# Mutating a nanobody against a YdhG-like protein

The target was a YdhG-like domain-containing protein from Leuconostoc.

Target sequence: MTPARNFEAYFDDHEIPAQHLAQMQLVRQYVHEIYPAITERVAYAMPGFYPVEGKKATETLLFIMAQKNWLGIYAMPTFNATYQEFLAAEGLQTGKGSIQVPYDYPADKLRQLIGKIILENLRHFDFQVPESVLPFA

Starting nanobody, numbered sequentially along the chain: QVQLQESGGGLVQPGGSLRLSCAASGDVSSLYTMGWYRQSPGKQRELVATILRSGRTAHVYSVKGRFTISRENAKNAWYLQMNSLKPEDTGVYYCHAMDSSKRNSWGQGTQVTVSS

Backbone model:
Amino acid sequence: MTPARNFEAYFDDHEIPAQHLAQMQLVRQYVHEIYPAITERVAYAMPGFYPVEGKKATETLLFIMAQKNWLGIYAMPTFNATYQEFLAAEGLQTGKGSIQVPYDYPADKLRQLIGKIILENLRHFDFQVPESVLPFA
Amino acid sequence: QVQLQESGGGLVQPGGSLRLSCAASGDVSSLYTMGWYRQSPGKQRELVATILRSGRTAHVYSVKGRFTISRENAKNAWYLQMNSLKPEDTGVYYCHAMDSSKRNSWGQGTQVTVSS
Repeated sequence: MTPARNFEAYFDDHEIPAQHLAQMQLVRQYVHEIYPAITERVAYAMPGFYPVEGKKATETLLFIMAQKNWLGIYAMPTFNATYQEFLAAEGLQTGKGSIQVPYDYPADKLRQLIGKIILENLRHFDFQVPESVLPFA
Repeated sequence: QVQLQESGGGLVQPGGSLRLSCAASGDVSSLYTMGWYRQSPGKQRELVATILRSGRTAHVYSVKGRFTISRENAKNAWYLQMNSLKPEDTGVYYCHAMDSSKRNSWGQGTQVTVSS
């Protein structure tokens, strides 16, 4: 099976249950609201969000991936380590660079999580932080 | 580029039905994703249902089996059939579209109130 070439091809994958797809569309929408200049790109078979075109595949602000029991958000190992207390307070399980988000995670909390990841990864990559991202500090 | 106009909101009793309509105008040939979002007071706007360019639909779990999104390409319109309405469905409903350049368009919103 050929890996998805773009977001639309990834989201048409019939192995992704419809309710999981709905949450992924919500994440996509929140990313575009928080960082309007976002660039979408599939890398490592995952939908990725980049601050500008031409970045290395690893220089993403975040990836998302449908997993059987949760939405995987892949921020960066440094984000997870730095914000361990925040993530624990939100009840989110983590791997080295992954955050396991329940598919019924509240939309308000999801938006806050996405905004914080974008903010901190913009800072990590030394990009200018747009006004739309500043509220997530 | 694309203008969206909702209609069909209103006041309805629990267990009732409503059908929301969204009409798109302007540069409609580039639309990729269409959908419906809702917002309750003091909360973030959240997805209700979406239909992808391919025609694949998705509904959030809280409305699955009760709400159905559909699209009428000839009219550049999409719809949300809402059945078995509950008080928690109360909110402002917005139609949404994303075009091939990833630009988002929103309608002005239509109020849905489910109350006895």

All structures and binding effects described here were computed predictions, not measurements.

Mutant 1. The binder was altered by Leu52Tyr and Ser54Asn, both in CDR2. In the starting template, Leu52 packed against target Phe11 and Ser54 hydrogen-bonded to target Asp12. The predicted grip was greatly loosened, and the template stayed. No reliable pose emerged, so the new contacts were unknown. Both side chains had grown, which may have crowded this patch.

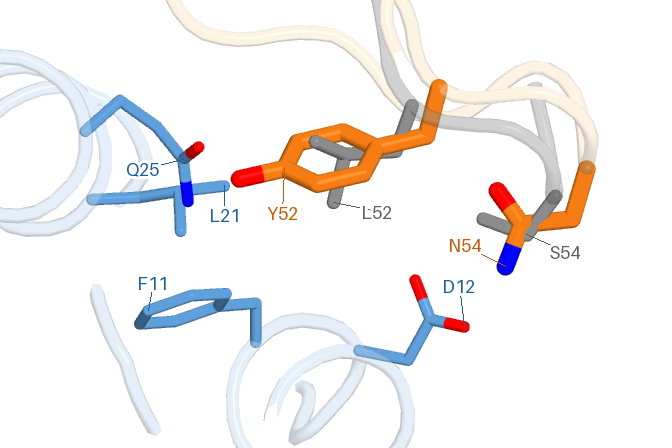
Leu52Tyr and Ser54Asn overlaid on the template's pose near target Phe11 and Asp12, with old side chains gray, new ones orange and target residues blue. Only one of the repeated predictions is pictured each time, with dashes for its possible hydrogen bonds; a bond that most other predictions lack is treated as absent in the text.

Mutant 2. Binder Arg56 in CDR2 hydrogen-bonded to the backbone of target Phe11, Asp13 and Ile16 and lay against Leu21, while Asn104 in CDR3 only grazed target Gln29 and His32. Once Arg56Gly and Asn104Arg were introduced, the nanobody became a much weaker binder in the prediction and could not be placed with confidence. Glycine had no side chain to replace arginine's bonds, a plausible cost, though the mutation at 104 may have contributed.

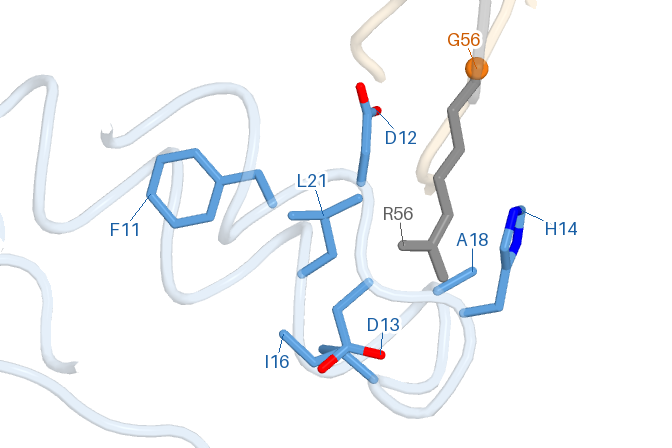
Arg56Gly overlaid on the template's pose near target Phe11, Asp13 and Ile16.

Mutant 3. Arg56Asn and Asn104Glu revisited the same backbone-binding arginine and lightly engaged asparagine. The pair sharply weakened predicted affinity, again leaving the pose uncertain. Asparagine could donate hydrogen bonds, but was probably too short to reach the target's backbone carbonyls, and it lacked a positive charge.

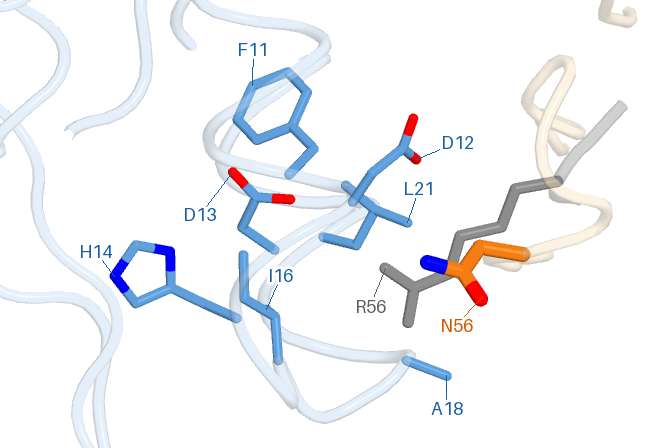
Arg56Asn near target Phe11, Asp13 and Ile16.

Mutant 4. Met98Leu and Asn104Ile both lay in CDR3, where Met98 rested on target Arg28 and His32 and Asn104 made little contact. This mutant looked like a far worse binder than the template in the model. Leu98 kept only Arg28, Ile104 settled against His32, and the backbone hydrogen bond from binder framework Gln44 to target Asp108 disappeared. Two branched side chains may have shifted the binder's seating.

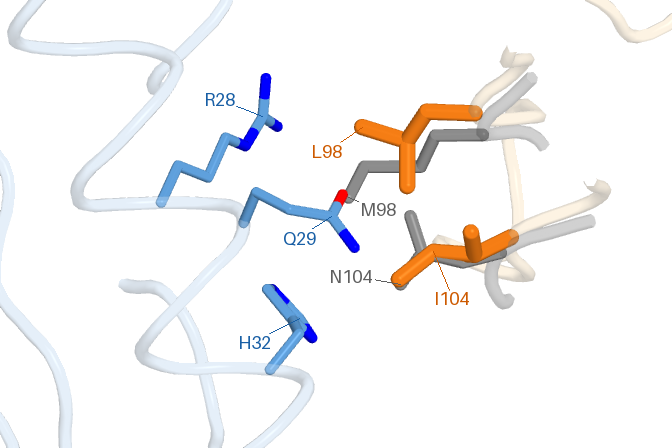
Met98Leu and Asn104Ile near target Arg28, Gln29 and His32.

Mutant 5. Tyr32Leu changed a CDR1 residue that leaned on target Glu8, and Leu52Lys changed the leucine touching target Phe11. This form was predicted to grip much less tightly and had no dependable pose. Placing a charge against a phenyl ring was a likely liability, although the two mutations were not separated.

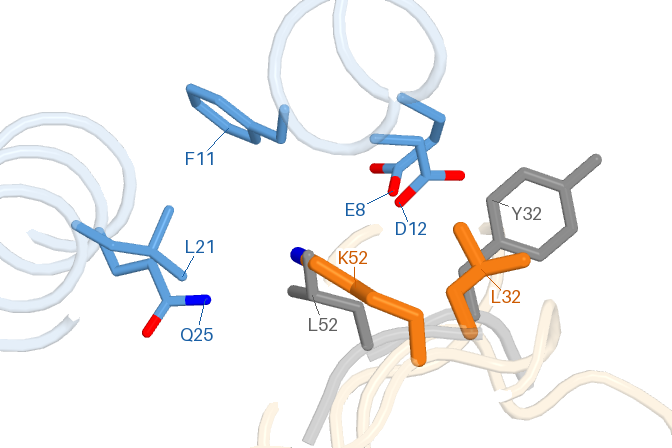
Tyr32Leu and Leu52Lys near target Glu8 and Phe11.

Mutant 6. The binder was altered by Thr33Arg and Ser54Pro. Thr33 in CDR1 only brushed target Gln25 and Arg28, whereas Ser54 bonded to target Asp12. The computed grip slackened greatly, and the binding geometry was unresolved. Arg33 might have repelled Arg28, while proline removed a hydroxyl and could have distorted CDR2.

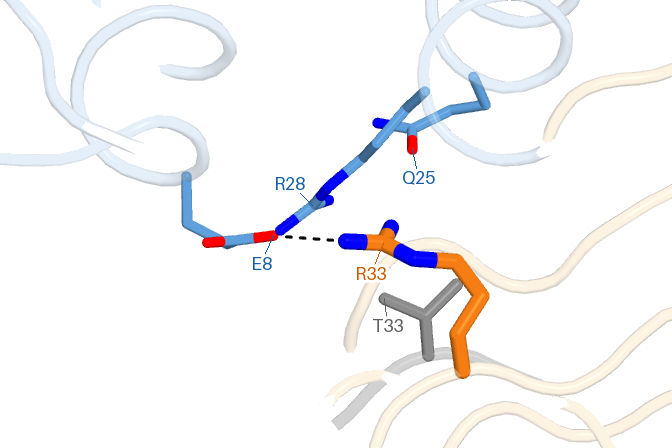
Thr33Arg near target Glu8, Gln25 and Arg28.

Mutant 7. Binder Tyr32 and Leu52 contacted target Glu8 and Phe11, respectively. With Tyr32Phe and Leu52Phe introduced, predicted binding was neither clearly tighter nor weaker, and the template was retained. Phe32 still met Glu8, suggesting that the hydroxyl was dispensable, and Phe52 reached both Phe11 and Leu21. Binder Arg56 and Ala58 traded target Leu21 for Ala18, and Arg56 lost its bond to the Phe11 backbone. Gains and losses apparently balanced.

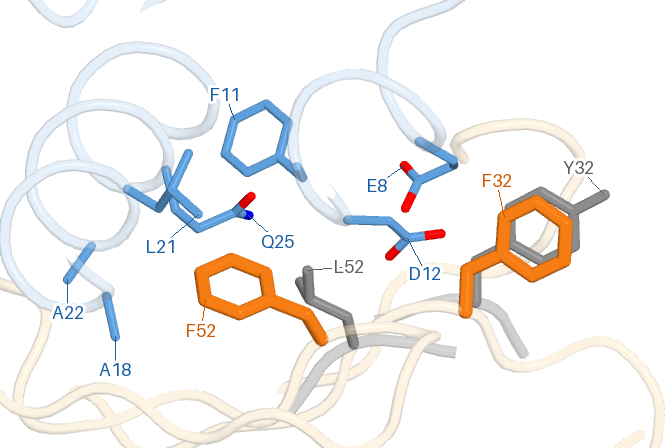
Tyr32Phe and Leu52Phe near target Glu8, Phe11 and Leu21.

Mutant 8. Tyr32His and Leu52Arg replaced the same partners of target Glu8 and Phe11. Modelled affinity fell steeply, and no trustworthy complex was obtained. As with lysine, a charged residue at 52 probably suited the nonpolar contact poorly; the histidine's share was unknown.

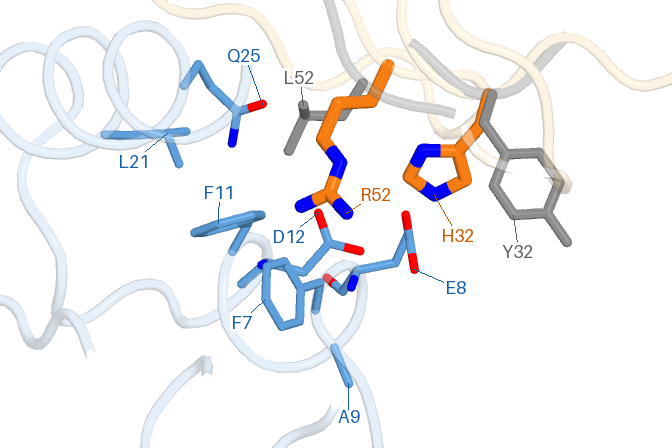
Tyr32His and Leu52Arg overlaid on the template's pose near target Glu8 and Phe11.

Mutant 9. Tyr32Phe was now paired with Leu52Asp, again at the contacts with target Glu8 and Phe11. The mutant looked like a far poorer binder in the prediction, with no settled pose. It differed from mutant 7 only at 52, so the loss traced to aspartate there. A carboxylate probably packed badly against Phe11 and may have been repelled by target Asp12.

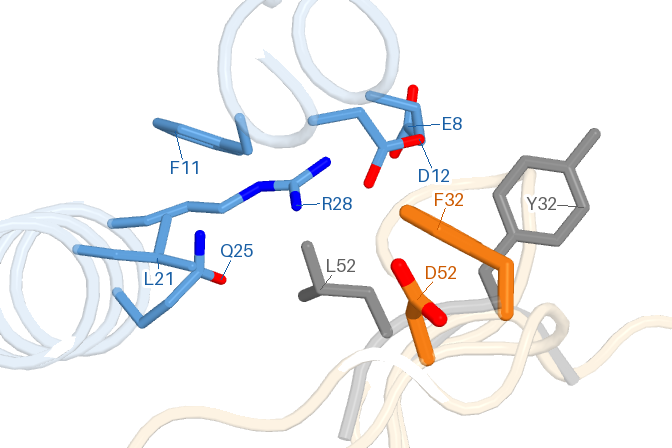
Tyr32Phe and Leu52Asp overlaid on the template's pose near target Glu8, Phe11 and Asp12.

Mutant 10. Arg56Lys replaced the arginine bonded to the backbone of target Phe11, Asp13 and Ile16, and Asn104Ser replaced the asparagine skimming target Gln29 and His32. This form was predicted to grip more tightly and became the template. Lys56 bonded to the backbone of Phe11, Asp12 and His14 while still touching Leu21, and Ser104 hydrogen-bonded to Gln29. Binder Leu52 gained target Gln25 and Lys102 gained Arg28, although Met98 lost His32. Lysine preserved a long, positive donor and serine added a bond, so either could have helped.

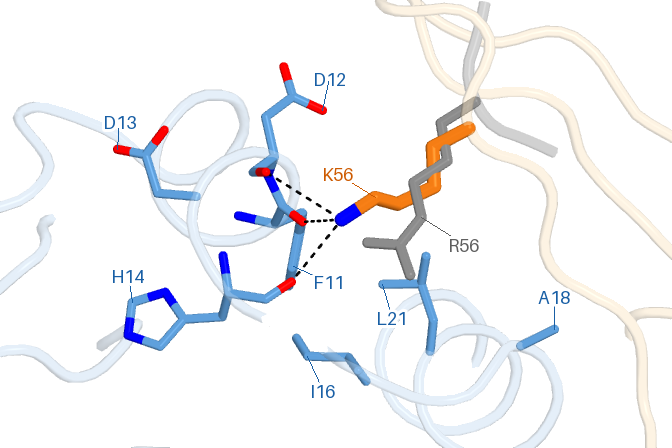
Arg56Lys near target Phe11, Asp12 and His14.

Mutant 11. The binder was altered by Leu52Arg and Ser54Tyr. Leu52 now nestled against target Phe11, Leu21 and Gln25, and Ser54 still bonded to Asp12. The predicted hold was greatly loosened, with no credible pose. A charge on that largely nonpolar patch, or a bulky ring in place of serine, could have been responsible.

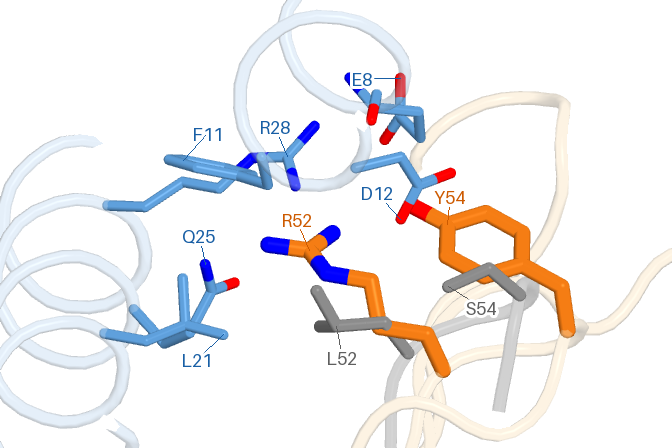
Leu52Arg and Ser54Tyr overlaid on the template's pose near target Phe11, Asp12 and Leu21.

Mutant 12. Binder Lys56 bonded to the backbone of target Phe11, Asp12 and His14, and CDR3 Lys102 lay against target His32, Glu40 and the like-charged Arg28. Once Lys56Arg and Lys102Val were introduced, the nanobody was expected to bind far more weakly. Arg56 resumed its original bonds and Val102 kept His32 and Glu40, but the binder's Ser104 lost its bond to Gln29 and Leu52 lost Gln25. Arginine had been workable at the start, so removing the charge beside Glu40 may have mattered, though neither mutation was isolated.

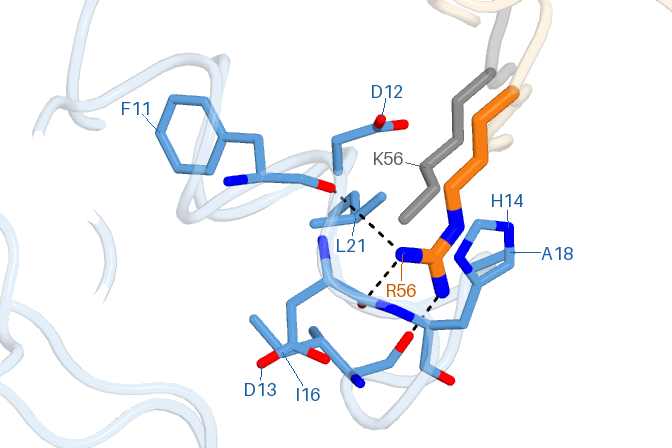
Lys56Arg near target Phe11, Asp13, His14 and Ile16.

Mutant 13. Leu52Phe and Ala58Thr enlarged two CDR2 residues, the leucine touching target Phe11, Leu21 and Gln25 and the alanine touching Leu21 and Ala22. They markedly weakened predicted affinity and left the docking uncertain. Phe52 had been tolerated in mutant 7, so threonine may have crowded the target helix, but the template had also changed since then.

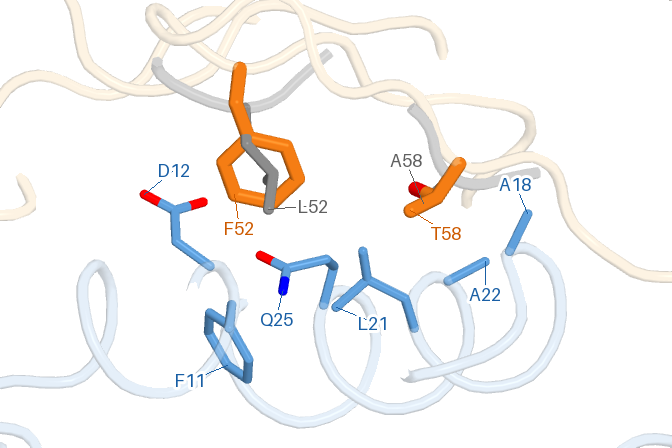
Leu52Phe and Ala58Thr overlaid on the template's pose near target Phe11, Leu21 and Ala22.

Mutant 14. Thr50Asp and Ala58Gly changed CDR2 residues resting on target Gln25 and on Leu21 and Ala22, respectively. The modelled mutant looked like a much worse binder than the template and found no convincing pose. Burying a carboxylate against Gln25 could have been costly, while glycine's effect could not be judged from this pair.

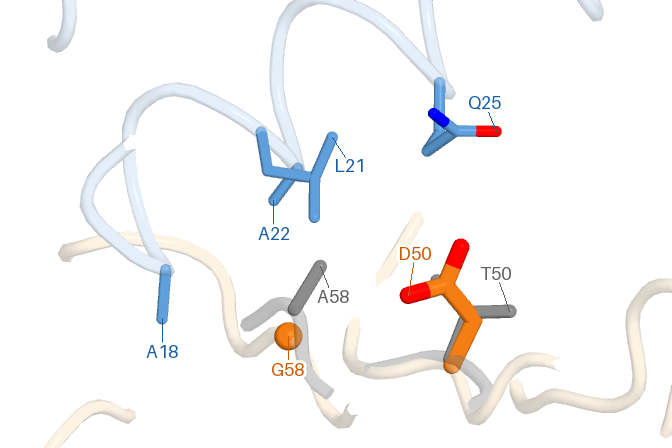
Thr50Asp and Ala58Gly overlaid on the template's pose near target Leu21, Ala22 and Gln25.

Mutant 15. His96Gln replaced a CDR3 histidine hydrogen-bonded to target Gln29, and Lys102Asp reversed the charge beside target Arg28, His32 and Glu40. This form was computed to grip far less tightly. Gln96 scarcely reached Gln29. Asp102 formed a salt bridge with Arg28 but sat near the like-charged Glu40 and lost His32. Binder Thr33 gained a bond to target Glu8 and Ala58 gained Ala18, while Leu52 lost Gln25. The new bonds apparently did not repay the lost contacts and the acidic repulsion.

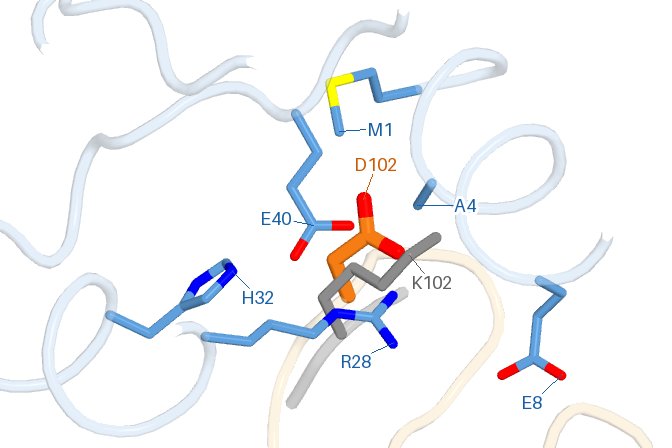
Lys102Asp near target Arg28, His32 and Glu40.

Mutant 16. The binder was altered by Tyr32Leu, at the contact with target Glu8, and Ala58Gly, at the contact with target Leu21 and Ala22. Its predicted grip was tightened, and it became the template. Leu32 kept Glu8, while Gly58 only grazed Ala18, Leu21 and Ala22. Binder Lys102 left Arg28's surface and formed a salt bridge with Glu40, and Lys56 lost Leu21. Smaller side chains may have let the binder settle differently, though neither could be credited alone. Their acceptance here pointed to Lys52 and Asp50 as the likelier problems in mutants 5 and 14.

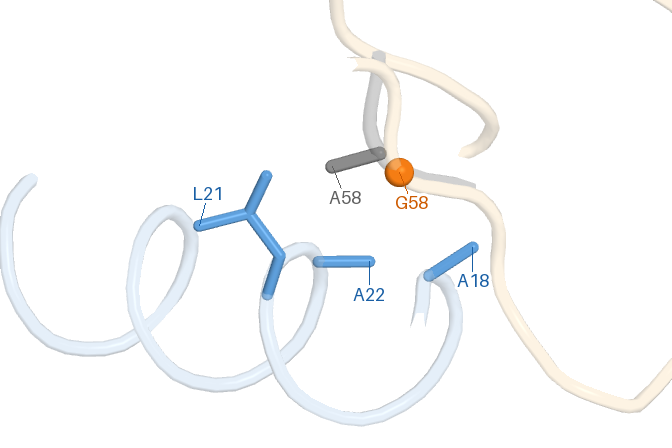
Ala58Gly near target Ala18, Leu21 and Ala22.

The best design overall was mutant 16, carrying Tyr32Leu, Arg56Lys, Ala58Gly and Asn104Ser. It had a confidently modelled interface and was predicted to bind far better than the start.

Final sequence: QVQLQESGGGLVQPGGSLRLSCAASGDVSSLLTMGWYRQSPGKQRELVATILRSGKTGHVYSVKGRFTISRENAKNAWYLQMNSLKPEDTGVYYCHAMDSSKRSSWGQGTQVTVSS

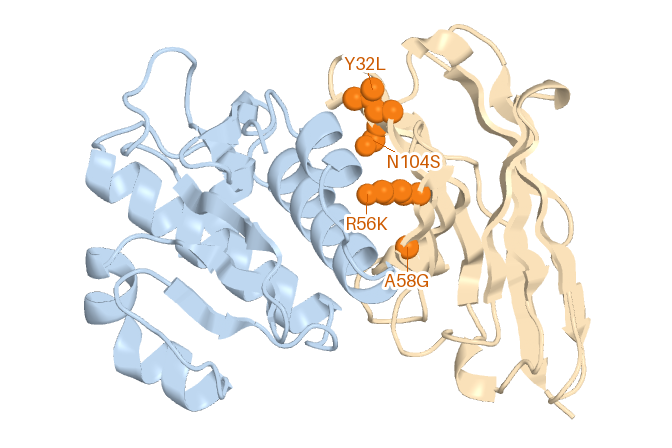
The final complex, with the target pale blue, the binder pale orange and side chains differing from the start as orange spheres.

The predictions favored a CDR2 with a nonpolar residue at 52 against target Phe11 and Leu21, serine at 54 bonding to Asp12, and a long, positive donor at 56 for the target backbone, with lysine in the best design. They also favored Thr50 against Gln25 and glycine or alanine at 58. Binder position 32 accepted leucine, phenylalanine or tyrosine against Glu8.

In CDR3, the favored arrangement had His96 and Ser104 bonding to target Gln29, Met98 against Arg28 and Lys102 paired with Glu40. Unmutated binder residues completed the interface: Tyr37 on Gln29, Gln44 on Asp108 and Arg111, Arg45 on Tyr30, Leu47 on Ala22 and Leu26, and His59, Tyr61 and Lys64 around Gln19.

The predictions disfavored charge at binder position 52, short side chains at 56, acid at 50, replacing Ser54, enlarging 58 and removing the positive charge at 102. Because mutations came in pairs, most of these cautions remained inferences.